# An antibody Fv against the Faustovirus toxin-antitoxin protein YwqK

The surface this antibody covers on Faustovirus YwqK is a stretch of β-strands and their adjoining loops. The strands display aromatic rings and methionines beside basic side chains, while one loop offers exposed backbone for hydrogen bonding.

Target sequence: MEQDLAFSDIPNELIVEMVWLVPRAYGALSGLSRRYYRALRVHLDRVKTLACARVVEGETVYWRLPNGDIHIKMMNYFESGNLRWMTEYRDNKRHGKSIGYYETGVVMWEMEYDNGVCSGKSRHYYQNGLPWRSNTYDYV

Starting Fv: VH: EVKLQESGGGLVQPGGSLKLSCATSGFPVSDYLMYWVRQTPEKRLEWVAYIVEDEDSTYYPDTVKGRFTISRDNAKNTLYLQMSRLKSEDTAMYYCARLHVVKKYLYWGQGTTVTVSS VL: DIVLTQSPSSLSASLGDTITITCHASQNVRNLLSWYQQKPGNIPKLLIYKASNLKTGVPSRFSGSGSGTGFTLTISSLQPEDIATYYCQQTYTDAITFGGGTKLEIK

All structures and binding effects here are computed predictions, and none has been measured. Numbering runs sequentially along each chain, without an antibody scheme. Antibody residues are labelled heavy or light, and all others belong to the target.

At the start, heavy CDR-H1 lies against Tyr77 and Leu83, and CDR-H3 hydrogen-bonds to the loop from Glu79 to Gly81. Heavy Glu53 in CDR-H2 and light Asp94 both form salt bridges with Arg54. Each design is made from, and compared with, the best so far, called the reference.

## CDR-H1 and CDR-H2 along the strands

After heavy P28Q and D31F, the antibody is predicted to hold the target more tightly than the starting design does. Heavy Pro28 has no stable contact, whereas the glutamine hydrogen-bonds to Tyr101. Heavy Phe31 keeps the aspartate's backbone bond to Tyr77 and its packing against Leu83, and adds Met75 and Met86. A ring plausibly suits this greasy patch better than a carboxylate, though the credit cannot be divided between the mutations. Both enter the reference.

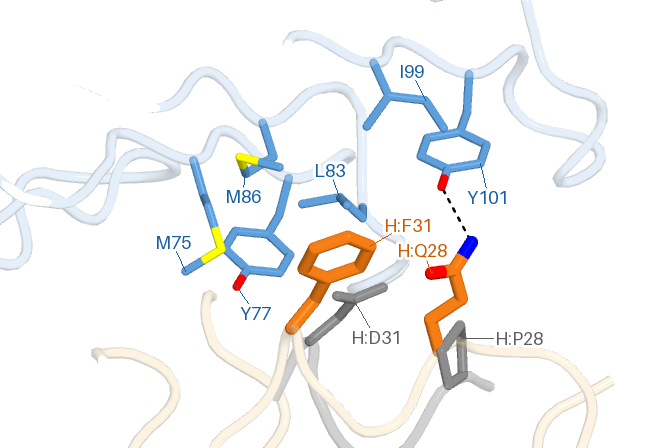
Heavy D31F and P28Q near Met75, Leu83, Met86 and Tyr101, with old side chains gray, new ones orange and target residues blue. Here and below, any dashes link polar atoms that lie close in one sampled model; the text counts only contacts that most of the models share.

The heavy E53I and Y107T variant probably binds far worse, going by the computation. In the reference, heavy Glu53 pairs with Arg54, rests against Trp63 and Met75 and makes a backbone hydrogen bond with Lys73, while heavy Tyr107 bonds to the Ser80 backbone. The variant cannot be placed reliably, so its contacts are unknown. Loss of the salt bridge is a reasonable suspect, and neither mutation is kept.

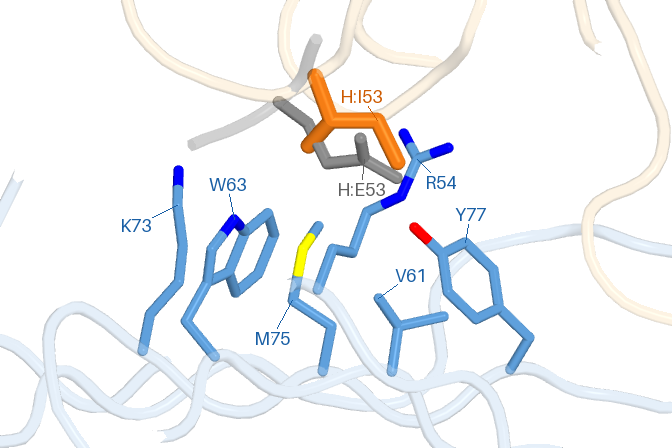
Heavy E53I beside Arg54, Trp63, Lys73 and Met75.

For heavy D56Y, the model returns improved binding. This CDR-H2 aspartate has no lasting contact, but the tyrosine reaches Thr49 on a target helix. The added packing apparently outweighs the loss of a backbone hydrogen bond between heavy Asp54 and Lys73. This design becomes the reference.

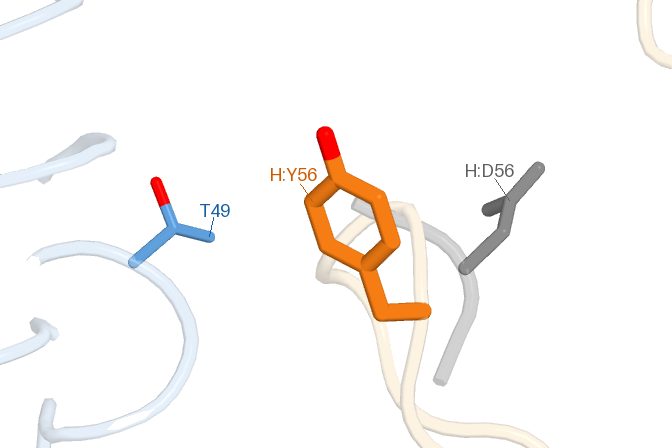
Heavy D56Y next to Thr49.

## CDR-H3 and its neighbours

Taken as a pair, heavy Y32V and H100T may well bind less tightly than the reference, the prediction says. Heavy Tyr32 lies against Tyr77 and bonds to the Leu83 backbone, while valine only grazes Tyr77. Heavy His100 bonds to the backbone of Glu79, Ser80 and Gly81, while threonine finds no consistent partner. Both replacements look too short for the job, and new contacts nearby do not compensate. The reference stands.

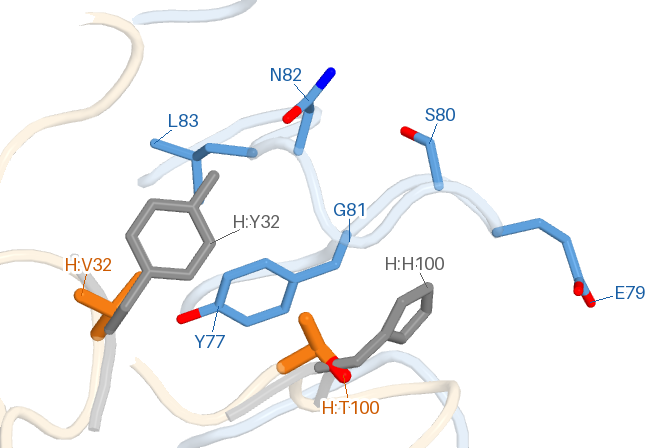
Heavy H100T and Y32V with Tyr77 and the loop from Glu79 to Leu83.

According to the prediction, heavy E53R with V102T makes the antibody far worse at holding the target. Heavy Thr102 keeps the valine's packing against Glu59, adds a hydrogen bond to it and touches Val56. Heavy Arg53, however, gives up the Arg54 salt bridge and brings positive charge close to Lys73. The pose shifts, and heavy Phe31 leaves both methionines. Charge reversal is the likelier culprit, and both mutations are dropped.

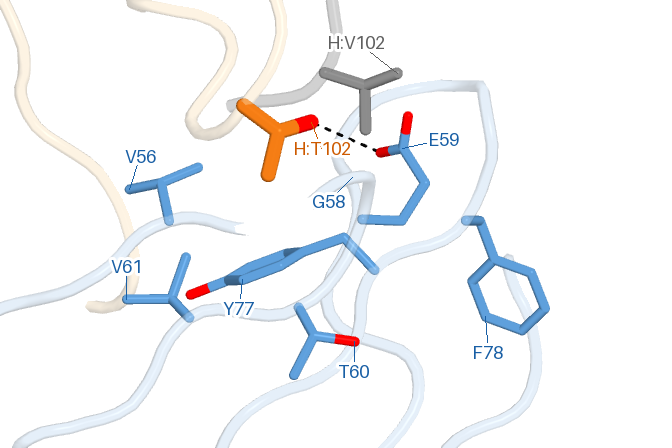
Heavy V102T among Val56, Glu59 and Val61.

## The methionine patch

In terms of modelled binding, heavy F31L is a step backward from the reference. Leucine retains Met75, Leu83 and the backbone bond to Tyr77, but no longer reaches Met86. Since this is a single mutation, it suggests that the patch rewards the ring's reach as well as its hydrophobicity. Phenylalanine stays.

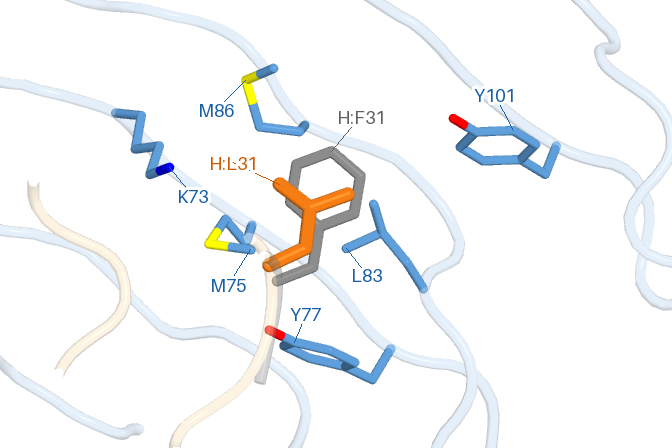
Heavy F31L with Met75, Tyr77, Leu83 and Met86.

After heavy F31D and H100F, the antibody is expected to hold the target more loosely than the reference does. Aspartate, like leucine, misses Met86. Heavy Phe100 still covers Ser80 and Gly81 but lacks the histidine's hydrogen-bonding atoms, and heavy Arg98 and Tyr107 also lose their bonds to that loop. Either mutation could account for the decline, and neither is retained.

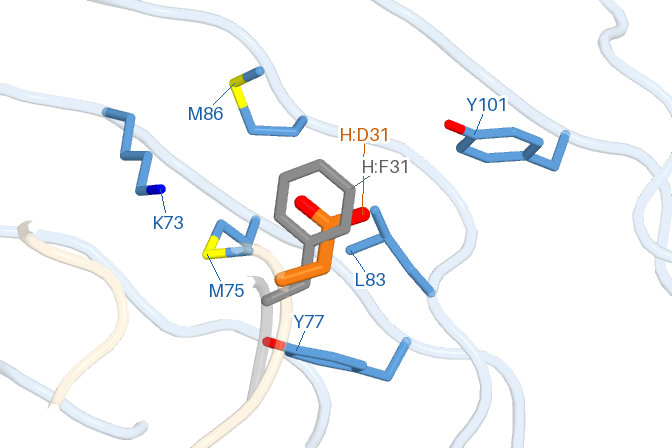
Heavy F31D facing Met75, Leu83 and Met86.

## Around Trp63 and the target loops

The heavy D54E and V102Y variant is computed to bind far worse. Heavy Glu54 leans on Trp63 as the aspartate does, and heavy Tyr102 adds Gly58 to the valine's contact with Glu59. Elsewhere, heavy His100 lets go of Ser80, while heavy Lys103 gains a salt bridge with Glu79. These mixed changes do not explain so large a drop. The reference is unchanged.

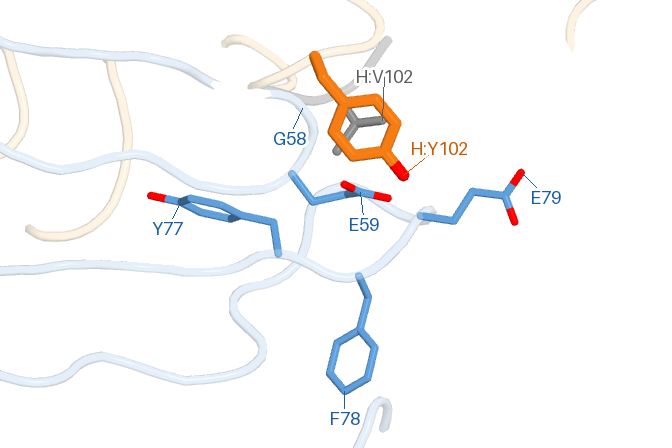
Heavy V102Y near Gly58, Glu59 and Glu79.

For heavy E53N, the model gives severely impaired binding. Asparagine preserves the Trp63 packing and the backbone bond with Lys73, and even adds a hydrogen bond to Tyr77, but it loses the Arg54 salt bridge and the Met75 contact. Together with the isoleucine and arginine designs, this points to a need for negative charge near Arg54 and Lys73. Glutamate remains.

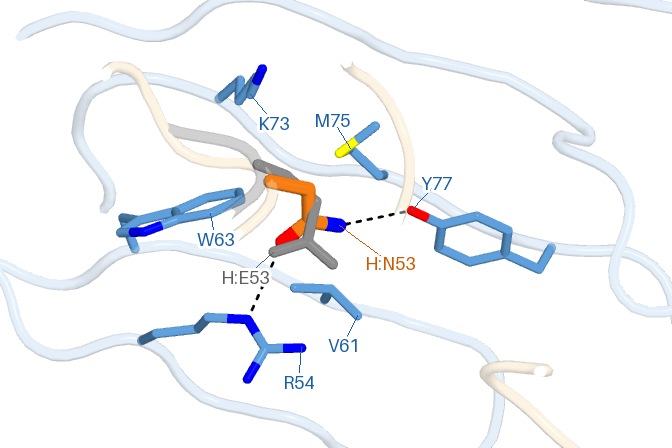
Heavy E53N among Arg54, Trp63, Lys73 and Tyr77.

Taken together, heavy S30I and Y107F may well leave predicted binding about level with the reference. Heavy residue 30 only brushes Lys73 as either serine or isoleucine. Removing the hydroxyl of heavy Tyr107 removes its bond to the Ser80 backbone, which therefore seems to contribute little. Neither mutation is adopted.

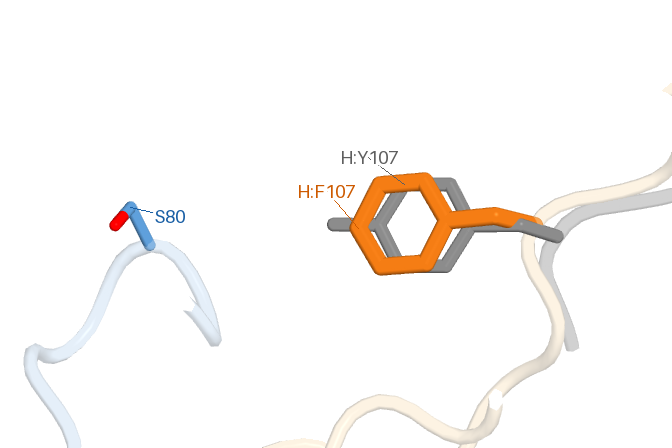
Heavy Y107F beside Ser80.

## Arg54 and the Glu79 loop

According to the prediction, heavy L33F with K103N leaves the antibody much worse at holding the target. Heavy Phe33 sits against Arg54 as the leucine does, but the salt bridge from light Asp94 to that arginine disappears. Heavy Asn103 hardly reaches Glu79, against which the lysine packs. The bulkier ring may disturb Arg54, though the two effects cannot be separated. Both mutations are discarded.

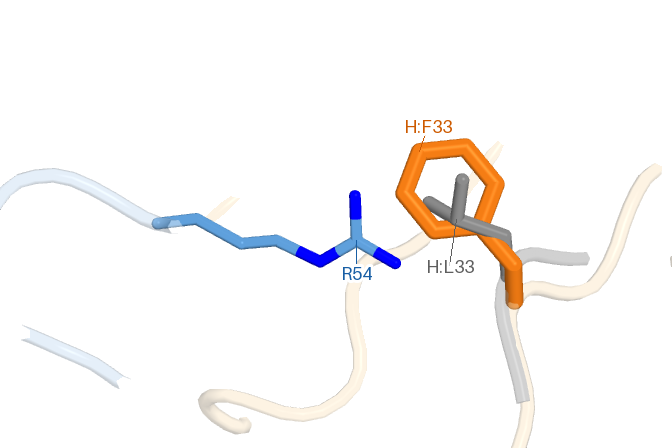
Heavy L33F next to Arg54.

In computed binding, heavy S30D with L33H is a large step backward. Heavy Asp30, like serine, only skims Lys73. Heavy His33 loses most of the leucine's contact with Arg54, and heavy Lys103 comes away from Glu79. Leucine may simply fit beside Arg54 better than either ring, although neither replacement is tested alone. The reference holds.

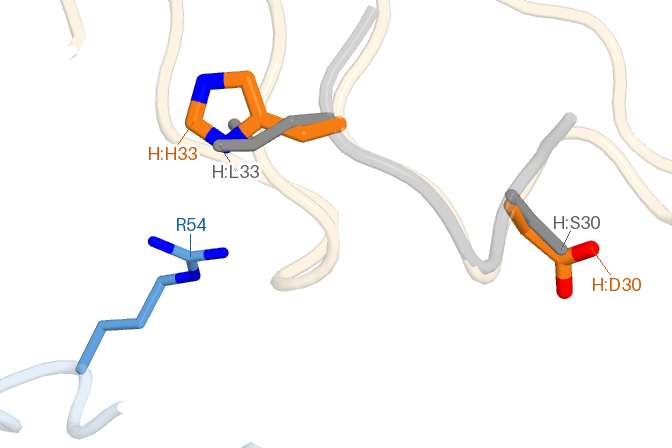
Heavy L33H and S30D, shown with Arg54.

After heavy V52Y and H100N, the antibody is predicted to grip the target more tightly than the reference does. Heavy Val52 scarcely meets Arg54 or Trp63, whereas the tyrosine packs against Arg54, and aromatic rings are generally good partners for arginine. Heavy Asn100 gives up the histidine's bond to Gly81 but still packs there, and keeps the bonds to the Glu79 and Ser80 backbone. Plausibly the tyrosine adds contact while the amide preserves the hold on the loop, but neither is isolated. Both join the reference.

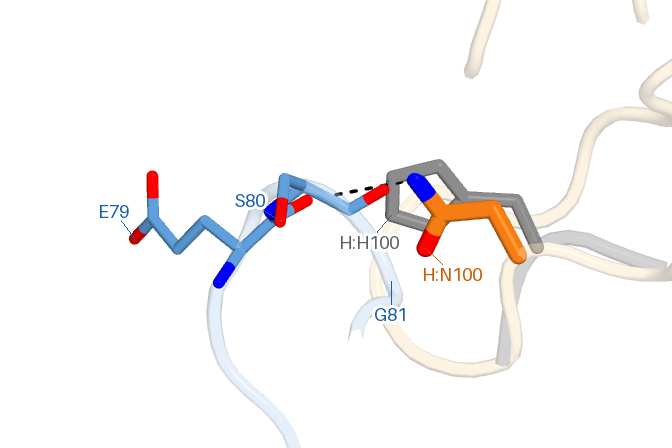
Heavy H100N with Glu79, Ser80 and Gly81.

The heavy Y107R variant probably binds about equally, as modelled. Arginine makes no persistent contact, so the tyrosine's bond to Ser80 goes, as does the bond from heavy Arg98 to Gly81. As with phenylalanine, the position appears tolerant. The reference keeps its tyrosine.

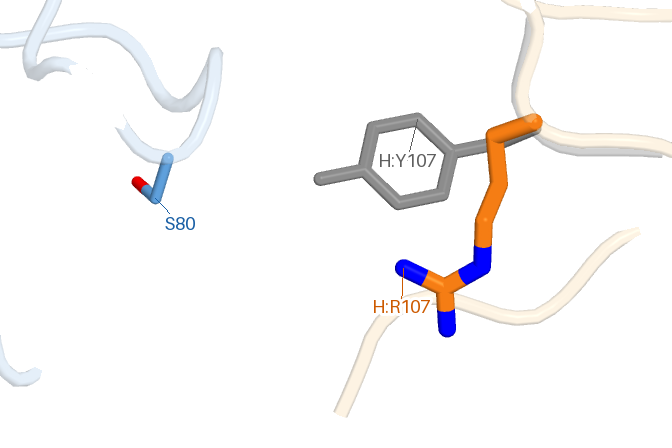
Heavy Y107R near Ser80.

## The whole interface

The best design carries heavy P28Q, D31F, V52Y, D56Y and H100N. It is predicted to bind far better than the start, with a confidently modelled interface.

Final Fv: VH: EVKLQESGGGLVQPGGSLKLSCATSGFQVSFYLMYWVRQTPEKRLEWVAYIYEDEYSTYYPDTVKGRFTISRDNAKNTLYLQMSRLKSEDTAMYYCARLNVVKKYLYWGQGTTVTVSS VL: DIVLTQSPSSLSASLGDTITITCHASQNVRNLLSWYQQKPGNIPKLLIYKASNLKTGVPSRFSGSGSGTGFTLTISSLQPEDIATYYCQQTYTDAITFGGGTKLEIK

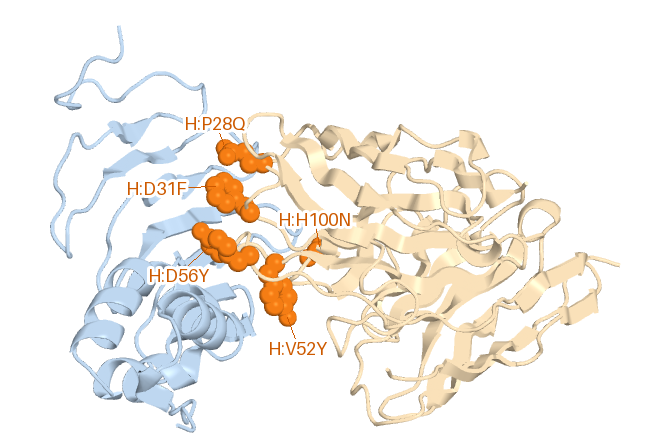
The whole complex, with the target pale blue, the antibody pale orange and side chains that differ from the start as orange spheres.

The predictions favor a binder that surrounds Arg54, with glutamate at heavy 53 as the clearest requirement, supported by light Asp94, heavy Leu33 and heavy Tyr52. They favor phenylalanine at heavy 31 to span Met75, Leu83 and Met86, and tyrosine at heavy 56 to reach Thr49. On the weaker evidence of paired mutations, they also favor glutamine at heavy 28, tyrosine at heavy 32, and a side chain at heavy 100 that can hydrogen-bond to the loop backbone, such as asparagine or histidine.

Heavy 107 looks permissive. The changes to avoid are a neutral or positive residue at heavy 53, a smaller side chain at heavy 31 and, less certainly, a ring at heavy 33.